# Nanobody changes against a DUF3783 domain-containing protein from Bacillota

Target sequence: MMKKQILLYNIKNRKRAMDIRRVLMPLKIRIKTISPEEFAHPIGYLLGLDGYEASDAPADACFFEDEMMVMAGFTSYDIDQVIHGFHKRRIQGIPLKAVVTPHNQEWTSYKLYGDLKKEHEKMTK

Starting nanobody (numbered sequentially): EVQLVESGGGLVQAGGSLRLSCAASGSTFIIISSRWYRQAPGKQRELVASINLNGITKYVDSVKGRFTISRDNAENTLYLQMNSLKPEDTAVYYCWDLTVNFIVFEYWGQGTQVTVSS

Co-folded model of the target and the binder:
């Protein structure tokens, strides 16, 4: 039911942003670049899901600078193809990667980032 | 903590065989894809073989018919059977697992050396 989408966060270098889009373009999916002003909004809102509204929370209270990639509506095959694309084109991957779930689509990008960062650090110890 | 540990590498004469193993420990996440990569001295890392959670395999052309990737899900171990080895197969071989729950994570092994002498 959910459309295939990728939310990209904090890809600041122009060449890197273009390289990442080249990896993702063959998958024919919607790619959205999320700005810091939007970090306080629910993930469901950013994805255009019914029942979610923008947050009035001040954006500067929800700031983070690490790159993050959030995948919505992906199958296991789709996820594997994204990772394969990074490797094949020899583009450095985005370490913080997540899929949208029924639980976390209610979260803000800031909340998701916090949980994702914590779990990622635990996995790299 | 999840760790991938390769074993089974070594020195072998051309035409010989080796079986690489990659044991995963500590994982509670679903592995959706596994791969073997290799890196020869002075060259970039390249994909050798892959296997997905449905058991579908793919190989780079240079190893088709000679290498076989497989996975024992009960033992959580990935294998690469390498037959008819050639000097150009000389490289460090790395195993790789892709896991998903809400986090998408790539695990890499530390590598095992394969040296094929003529």
């Amino acid at each position: 039911m959910m459309k295939k989408q990728i939310l990209l966060y904090n890809i600041k270098n122009r060449k890197r942003a273009m390289d990442i889009r080249r990896v993702l373009m063959p998958l024919k999916i919607r790619i959205k670049t999320i700005s810091p002003e939007e970090f306080a909004h629910p993930i469901g809102y950013l994805l255009g899901l019914d029942g979610y509204e923008a947050s009035d929370a001040p954006a500067d209270a929800c700031f983070f600078e690490d790159e993050m990639m959030v995948m919505a509506g992906f199958t296991s095959y789709d996820i594997d193809q994204v990772i394969h694309g990074f490797h094949k084109r020899r583009i450095q991957g985005i370490p913080l990667k997540a899929v949208v779930t029924p639980h976390n689509q209610e979260w803000t990008s800031y909340k998701l980032y916090g949980d994702l960062k914590k779990e990622h650090e635990k996995m790299t110890k | 903590e999840v760790q991938l540990v390769e074993s089974g590498g070594g020195l072998v004469q051309a035409g010989g065989s080796l079986r690489l193993s990659c044991a995963a420990s500590g994982s509670t996440f679903i592995i959706i894809s596994s791969r073997w990569y290799r890196q020869a001295p002075g060259k970039q890392r390249e994909l050798v073989a892959s296997i997905n959670l449905n058991g579908i395999t793919k190989y780079v052309d240079s190893v088709k018919g000679r290498f076989t990737i497989s996975r024992d899900n009960a033992e959580n171990t990935l294998y690469l059977q390498m037959n008819s080895l050639k000097p150009e197969d000389t490289a460090v071989y790395y195993c790789w697992d892709l896991t998903v729950n809400f986090i998408v994570f790539e695990y890499w092994g530390q590598g095992t050396q394969v040296t094929v002498s003529s």

All structures and binding effects described here were computed, not measured.

## CDR3 and the target's strand and C-terminal helix

Phe102→Leu/Phe105→Leu, both in the nanobody's CDR3, was predicted to be harmful. Leu102 kept the backbone hydrogen bond to target Val99 but lost the ring's contacts with target Leu112, Asp115 and Leu116. Leu105 retained target Met123 but not His120 or Thr124. The smaller side chains probably covered too little of the helix.

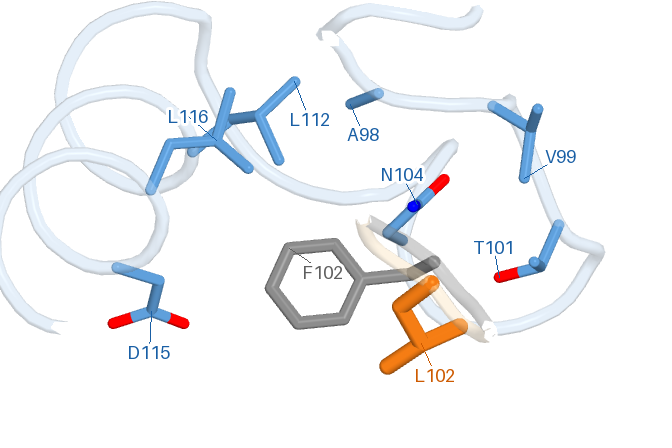
Phe102→Leu near target Val99, Leu112 and Leu116, with the old side chain gray, the new one orange and target residues blue. The close-ups each come from a single predicted structure, whose polar contacts are dashed; the text follows the consensus of the predictions, so the two can differ.

Phe29→Tyr/Ile103→Leu/Val104→His gave a large predicted loss, with no reliable bound structure. Phe29 (CDR1) and Ile103 had both touched target Met123. Val104 had paired its backbone with target Lys97 and nestled against Met71 and Ile79, where a larger, polar histidine may fit poorly.

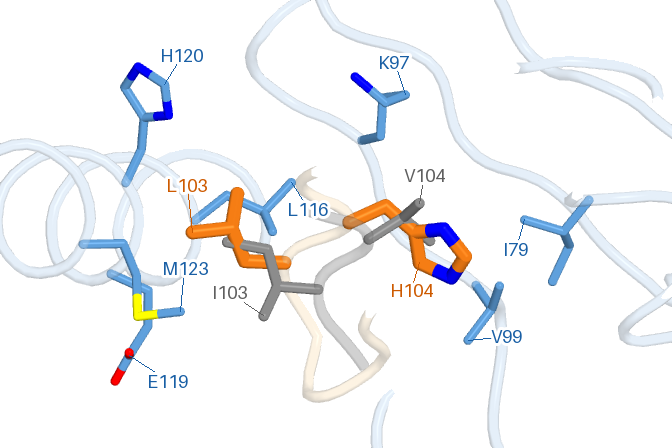
Ile103→Leu/Val104→His with target Ile79, Lys97 and Leu116.

Lys58→Asp/Thr99→Val/Ile103→Arg was a predicted gain and became the working design. Arg103 gave up target His120 and Met123, kept Leu116 and Glu119, and formed a salt bridge with Asp115. Nearby, Phe102 exchanged target Leu116 for Trp107. Nanobody positions 58 (CDR2) and 99 made no steady contact before or after. A positive charge suits this acidic stretch, but no single change can be credited.

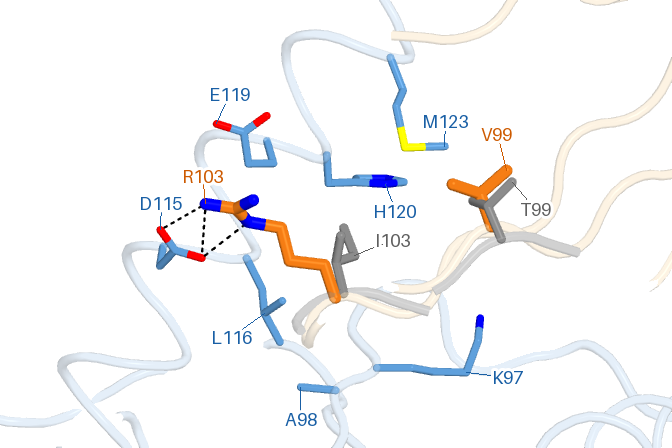
Thr99→Val/Ile103→Arg with target Asp115, Leu116 and Glu119.

Arg103→Val was predicted to be harmless, though no improvement, so arginine stayed. Valine lost the salt bridge but lay against target Leu116, Glu119 and Met123. Nonpolar contact could apparently substitute for the charge pair, which cautions against attributing the preceding gain to arginine alone.

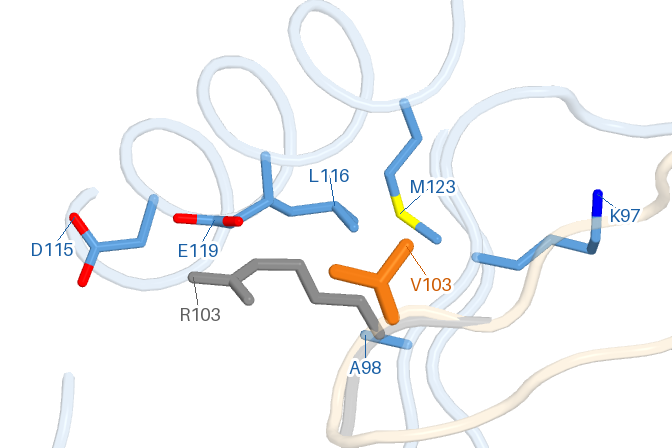
Arg103→Val with target Asp115, Leu116, Glu119 and Met123.

A large predicted loss followed Arg35→Tyr/Asn101→Trp/Val104→Ile, and no convincing complex emerged. Arg35 in CDR1 had formed a salt bridge with target Asp80 and also contacted His84 and His87. Tyrosine cannot supply that charge. Added bulk at Asn101, which had only grazed target Val99, or at the well-surrounded Val104 may also have mattered.

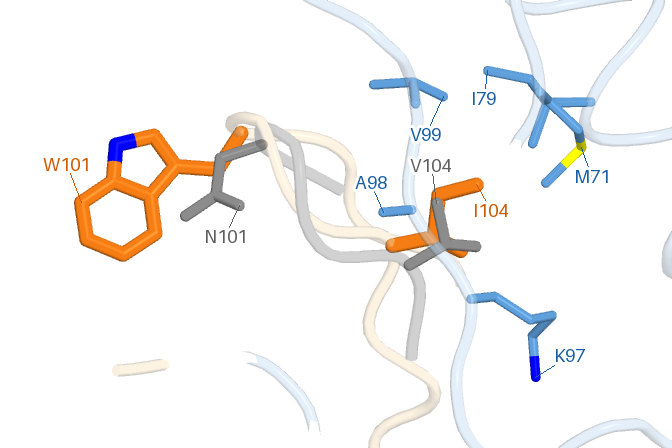
Asn101→Trp/Val104→Ile with target Met71, Ile79 and Val99.

Arg103→Tyr was predicted to be harmful. The ring touched target Ala98, Leu112, Asp115, Leu116 and Glu119, and a hydrogen bond to Asp115 replaced the salt bridge. However, neighboring Phe102 lost target Trp107, Leu112 and Asp115. In this model, tyrosine seemed to gain its contacts at its neighbor's expense.

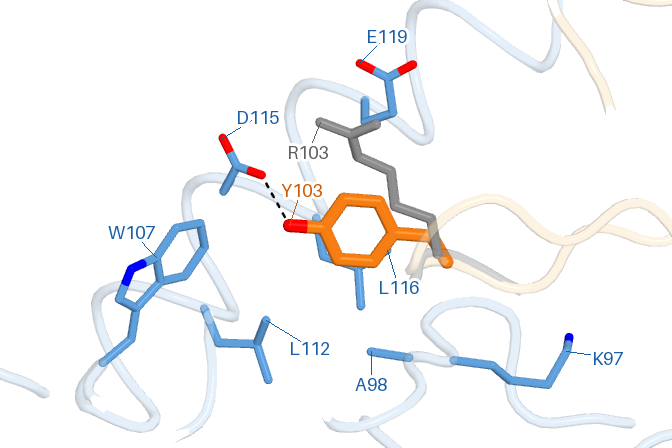
Arg103→Tyr with target Trp107, Leu112 and Asp115.

Asn101→Gly/Phe102→Asp/Glu106→Gly was predicted to be very harmful, leaving the binding mode unresolved. Aspartate put a negative charge where the ring had met target Trp107, Leu112 and the acidic Asp115. Glycine removed the Glu106 side chain that had touched target Ile83, hydrogen-bonded to His87 and paired with Lys97. Two glycines could also have loosened the loop.

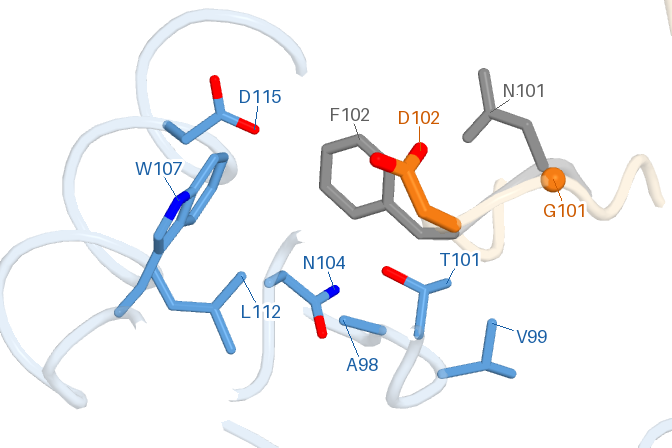
Asn101→Gly/Phe102→Asp with target Trp107, Leu112 and Asp115.

## CDR1 and CDR3 across the two target helices

Ser33→Arg/Arg103→Glu/Phe105→Ser brought a large predicted loss and no trustworthy placement on the target. Glu103 reversed the charge beside target Asp115 and Glu119, making repulsion plausible. The mutant also removed the ring at 105 and put a long arginine where Ser33 in CDR1 had hydrogen-bonded to target Asp80.

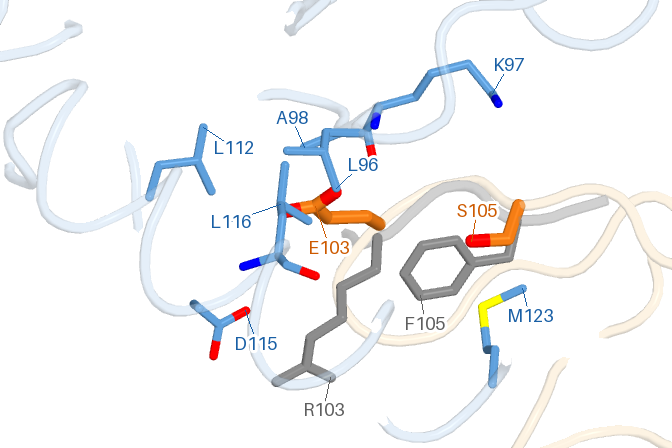
Arg103→Glu/Phe105→Ser, overlaid on the earlier design's pose, with target Asp115, Leu116 and Met123.

Ile32→Leu/Phe102→Lys/Glu106→Tyr was predicted to be strongly harmful, and its bound position was uncertain. Ile32 had rested on target Ser76 and Ile79. The two CDR3 changes were chemically more drastic, removing both the aromatic surface against target Trp107 and Leu112 and the acidic partner of target Lys97.

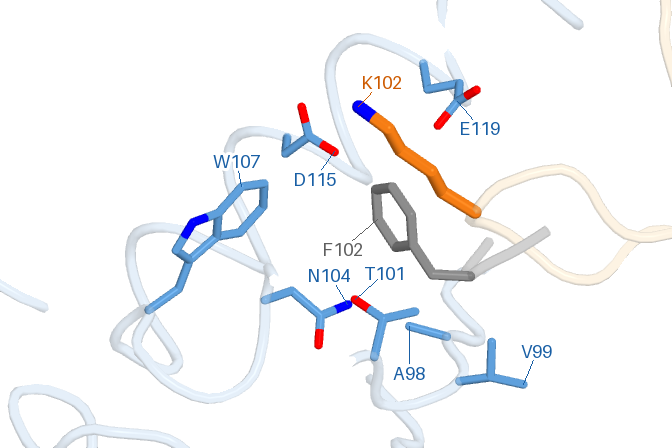
Phe102→Lys with target Val99, Trp107 and Asp115.

For Ile32→Leu/Leu98→Asn, the predicted loss was large. Leu32 preserved the contacts with target Ser76 and Ile79, whereas Asn98 in CDR3 kept Ile83 but lost Ile79 and Asp80. Ser33 and Arg35 also lost some contact with that helix. A polar amide on this hydrophobic patch was the likelier cause, though it was not tested alone.

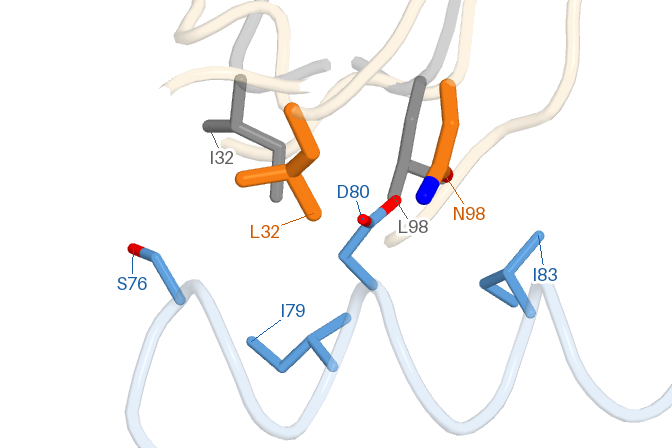
Ile32→Leu/Leu98→Asn with target Ser76, Ile79, Asp80 and Ile83.

Phe105→His was predicted to be harmless, and the working design stayed as it was. Histidine kept target Met123 but lost Glu119 and His120, while Val104 lost target Ile79. Those contacts seemed dispensable, hinting that position 102 mattered more in the first mutant.

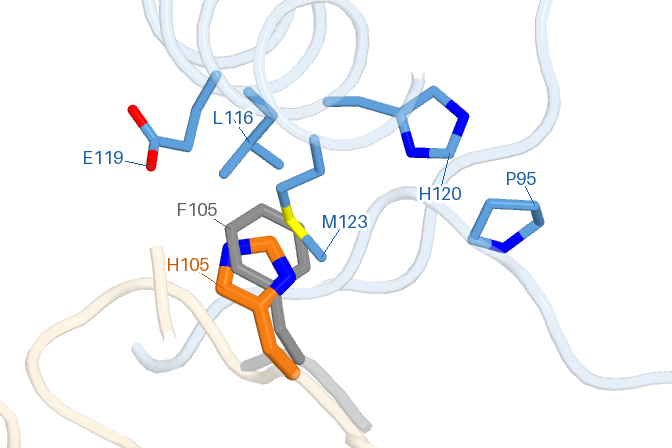
Phe105→His with target Glu119, His120 and Met123.

Ser33→Met was predicted to be helpful and was carried forward. Methionine lay against target Asp80 without serine's hydrogen bond. Arg35 also lost its hydrogen bond to the Asp80 backbone, and Leu98 lost target Ile79. The longer side chain may have covered the helix better, but the contacts do not explain this gain.

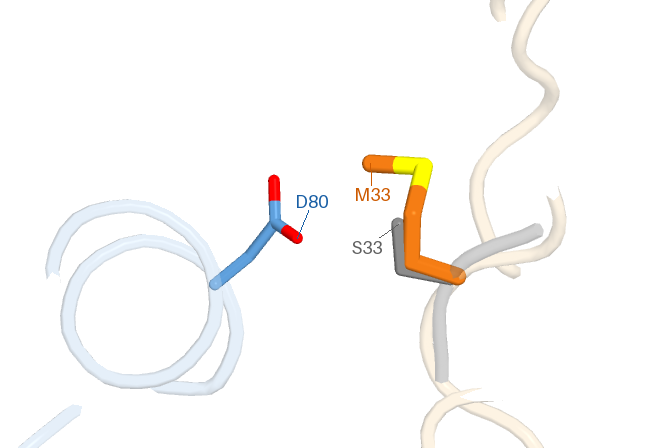
Ser33→Met with target Asp80.

Leu98→Trp/Asn101→Gly/Arg103→Ser produced a large predicted loss, with no dependable model of the complex. Tryptophan may have been too bulky where leucine had met target Asp80 and Ile83. Serine offered neither arginine's charge nor valine's nonpolar surface to the C-terminal helix, and glycine may have added flexibility.

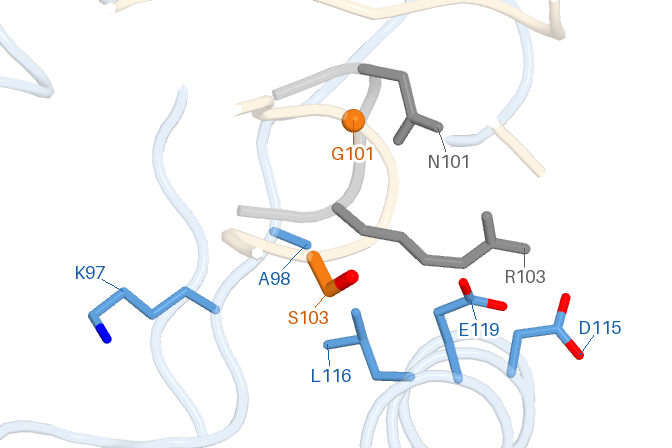
Asn101→Gly/Arg103→Ser with target Asp115, Leu116 and Glu119.

## The interface rim and the CDR3 tip

Met33→Pro/Leu53→Glu/Phe105→Asn was a predicted loss. In CDR2, Leu53 had only brushed target Ser76, and Glu53 formed a hydrogen bond to it. Pro33 still touched target Asp80, but adjacent Ile32 lost target Ile79, perhaps because proline constrained the backbone. Asn105 kept only target Met123.

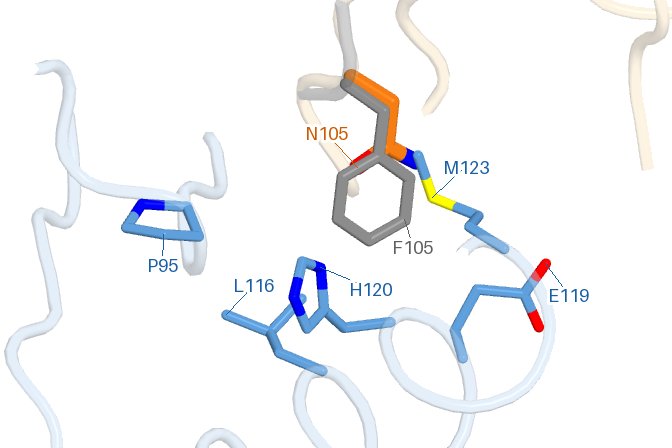
Phe105→Asn with target Glu119, His120 and Met123.

Phe29→Gly/Phe105→Asn was predicted to be helpful and became the working design. Position 29 had no steady target contact with either residue, and Asn105 again dropped target Glu119 and His120 while keeping Met123. The contacts account for no gain, and neither change was isolated. The result did suggest that the preceding loss arose at position 33 or 53.

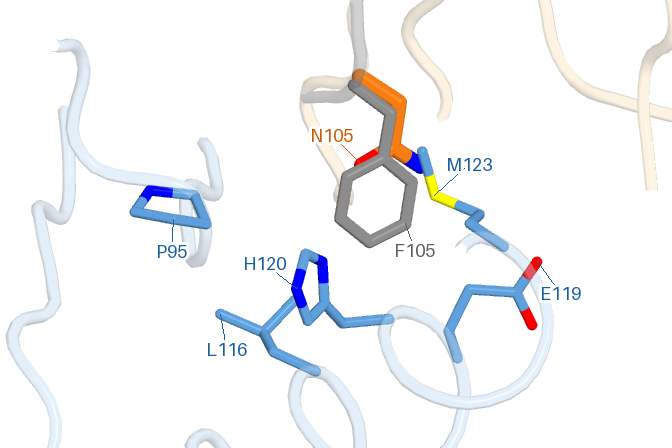
Phe105→Asn with target Leu116, His120 and Met123.

Leu53→Thr/Val100→Ile/Phe102→Lys was predicted to be harmful. Thr53 made no steady contact, and Ile100 touched target Ile79 as valine had. Lys102 preserved the backbone bond to target Val99 but lost Trp107, Leu112 and Asp115. As with Leu102, backbone pairing apparently could not make up for the missing ring.

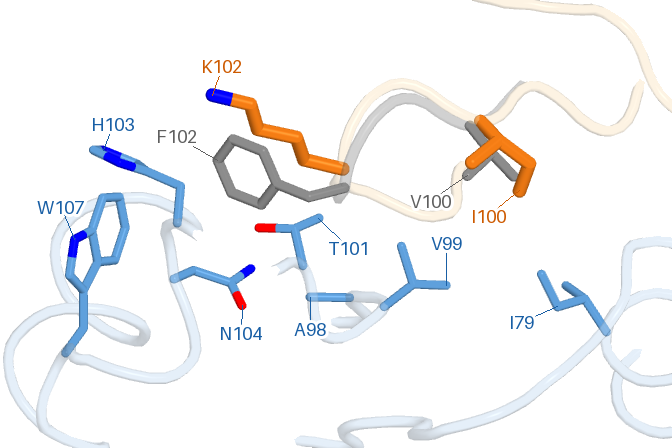
Val100→Ile/Phe102→Lys with target Ile79, Val99 and Trp107.

Arg103→Tyr, now in the updated working design, was predicted to be harmless but no better, and was not kept. Tyrosine touched only target Glu119. Phe102 traded target Trp107 for Leu116, Val104 lost target Ala98, and Glu106 lost its salt bridge with target Lys97. This time Phe102 held on to Leu112 and Asp115, which may explain the milder outcome.

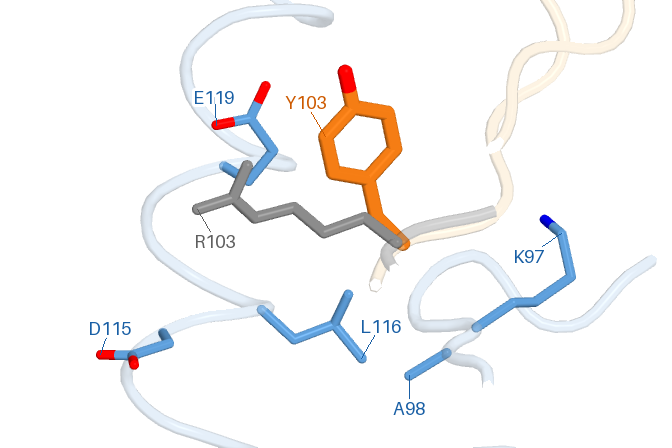
Arg103→Tyr with target Asp115, Leu116 and Glu119.

## What this target wants from a binder

The best design carried Phe29→Gly/Ser33→Met/Lys58→Asp/Thr99→Val/Ile103→Arg/Phe105→Asn. It was a large predicted gain over the start, with a confidently modelled interface.

Its sequence: EVQLVESGGGLVQAGGSLRLSCAASGSTGIIIMSRWYRQAPGKQRELVASINLNGITDYVDSVKGRFTISRDNAENTLYLQMNSLKPEDTAVYYCWDLVVNFRVNEYWGQGTQVTVSS

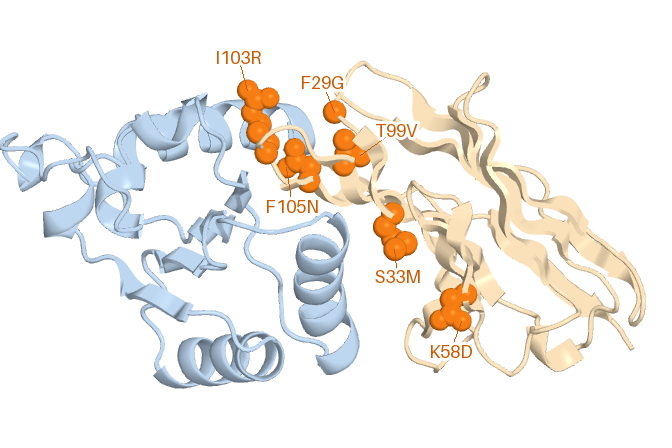
The whole final complex, with the target pale blue, the nanobody pale orange and side chains that differ from the start as orange spheres.

The predictions favor a CDR3 that pairs its backbone with target Lys97 and Val99, presenting an aromatic Phe102 to target Trp107 and Leu112 and a compact Val104 to Met71 and Ile79. Nanobody Ile32, Trp96, Leu98 and Val100 supplied nonpolar cover for target Ile79 and Ile83, and methionine was favored over serine at 33, beside target Asp80.

Around this core, the best design paired Arg35 with target Asp80 and Glu106 with target Lys97. Framework Tyr37 hydrogen-bonded to target His87, and Gln44 and Arg45 to target Arg90, though these three were never varied. Position 103 accepted arginine or valine, while tyrosine depended on context. Position 105 did not need a ring.

The predictions argue against replacing Phe102, enlarging Val104, putting a polar or bulky residue at 98, placing acids near target Asp115, or removing Arg35 or Glu106. These warnings come from mutants with several changes, so each is an inference about a likely cause.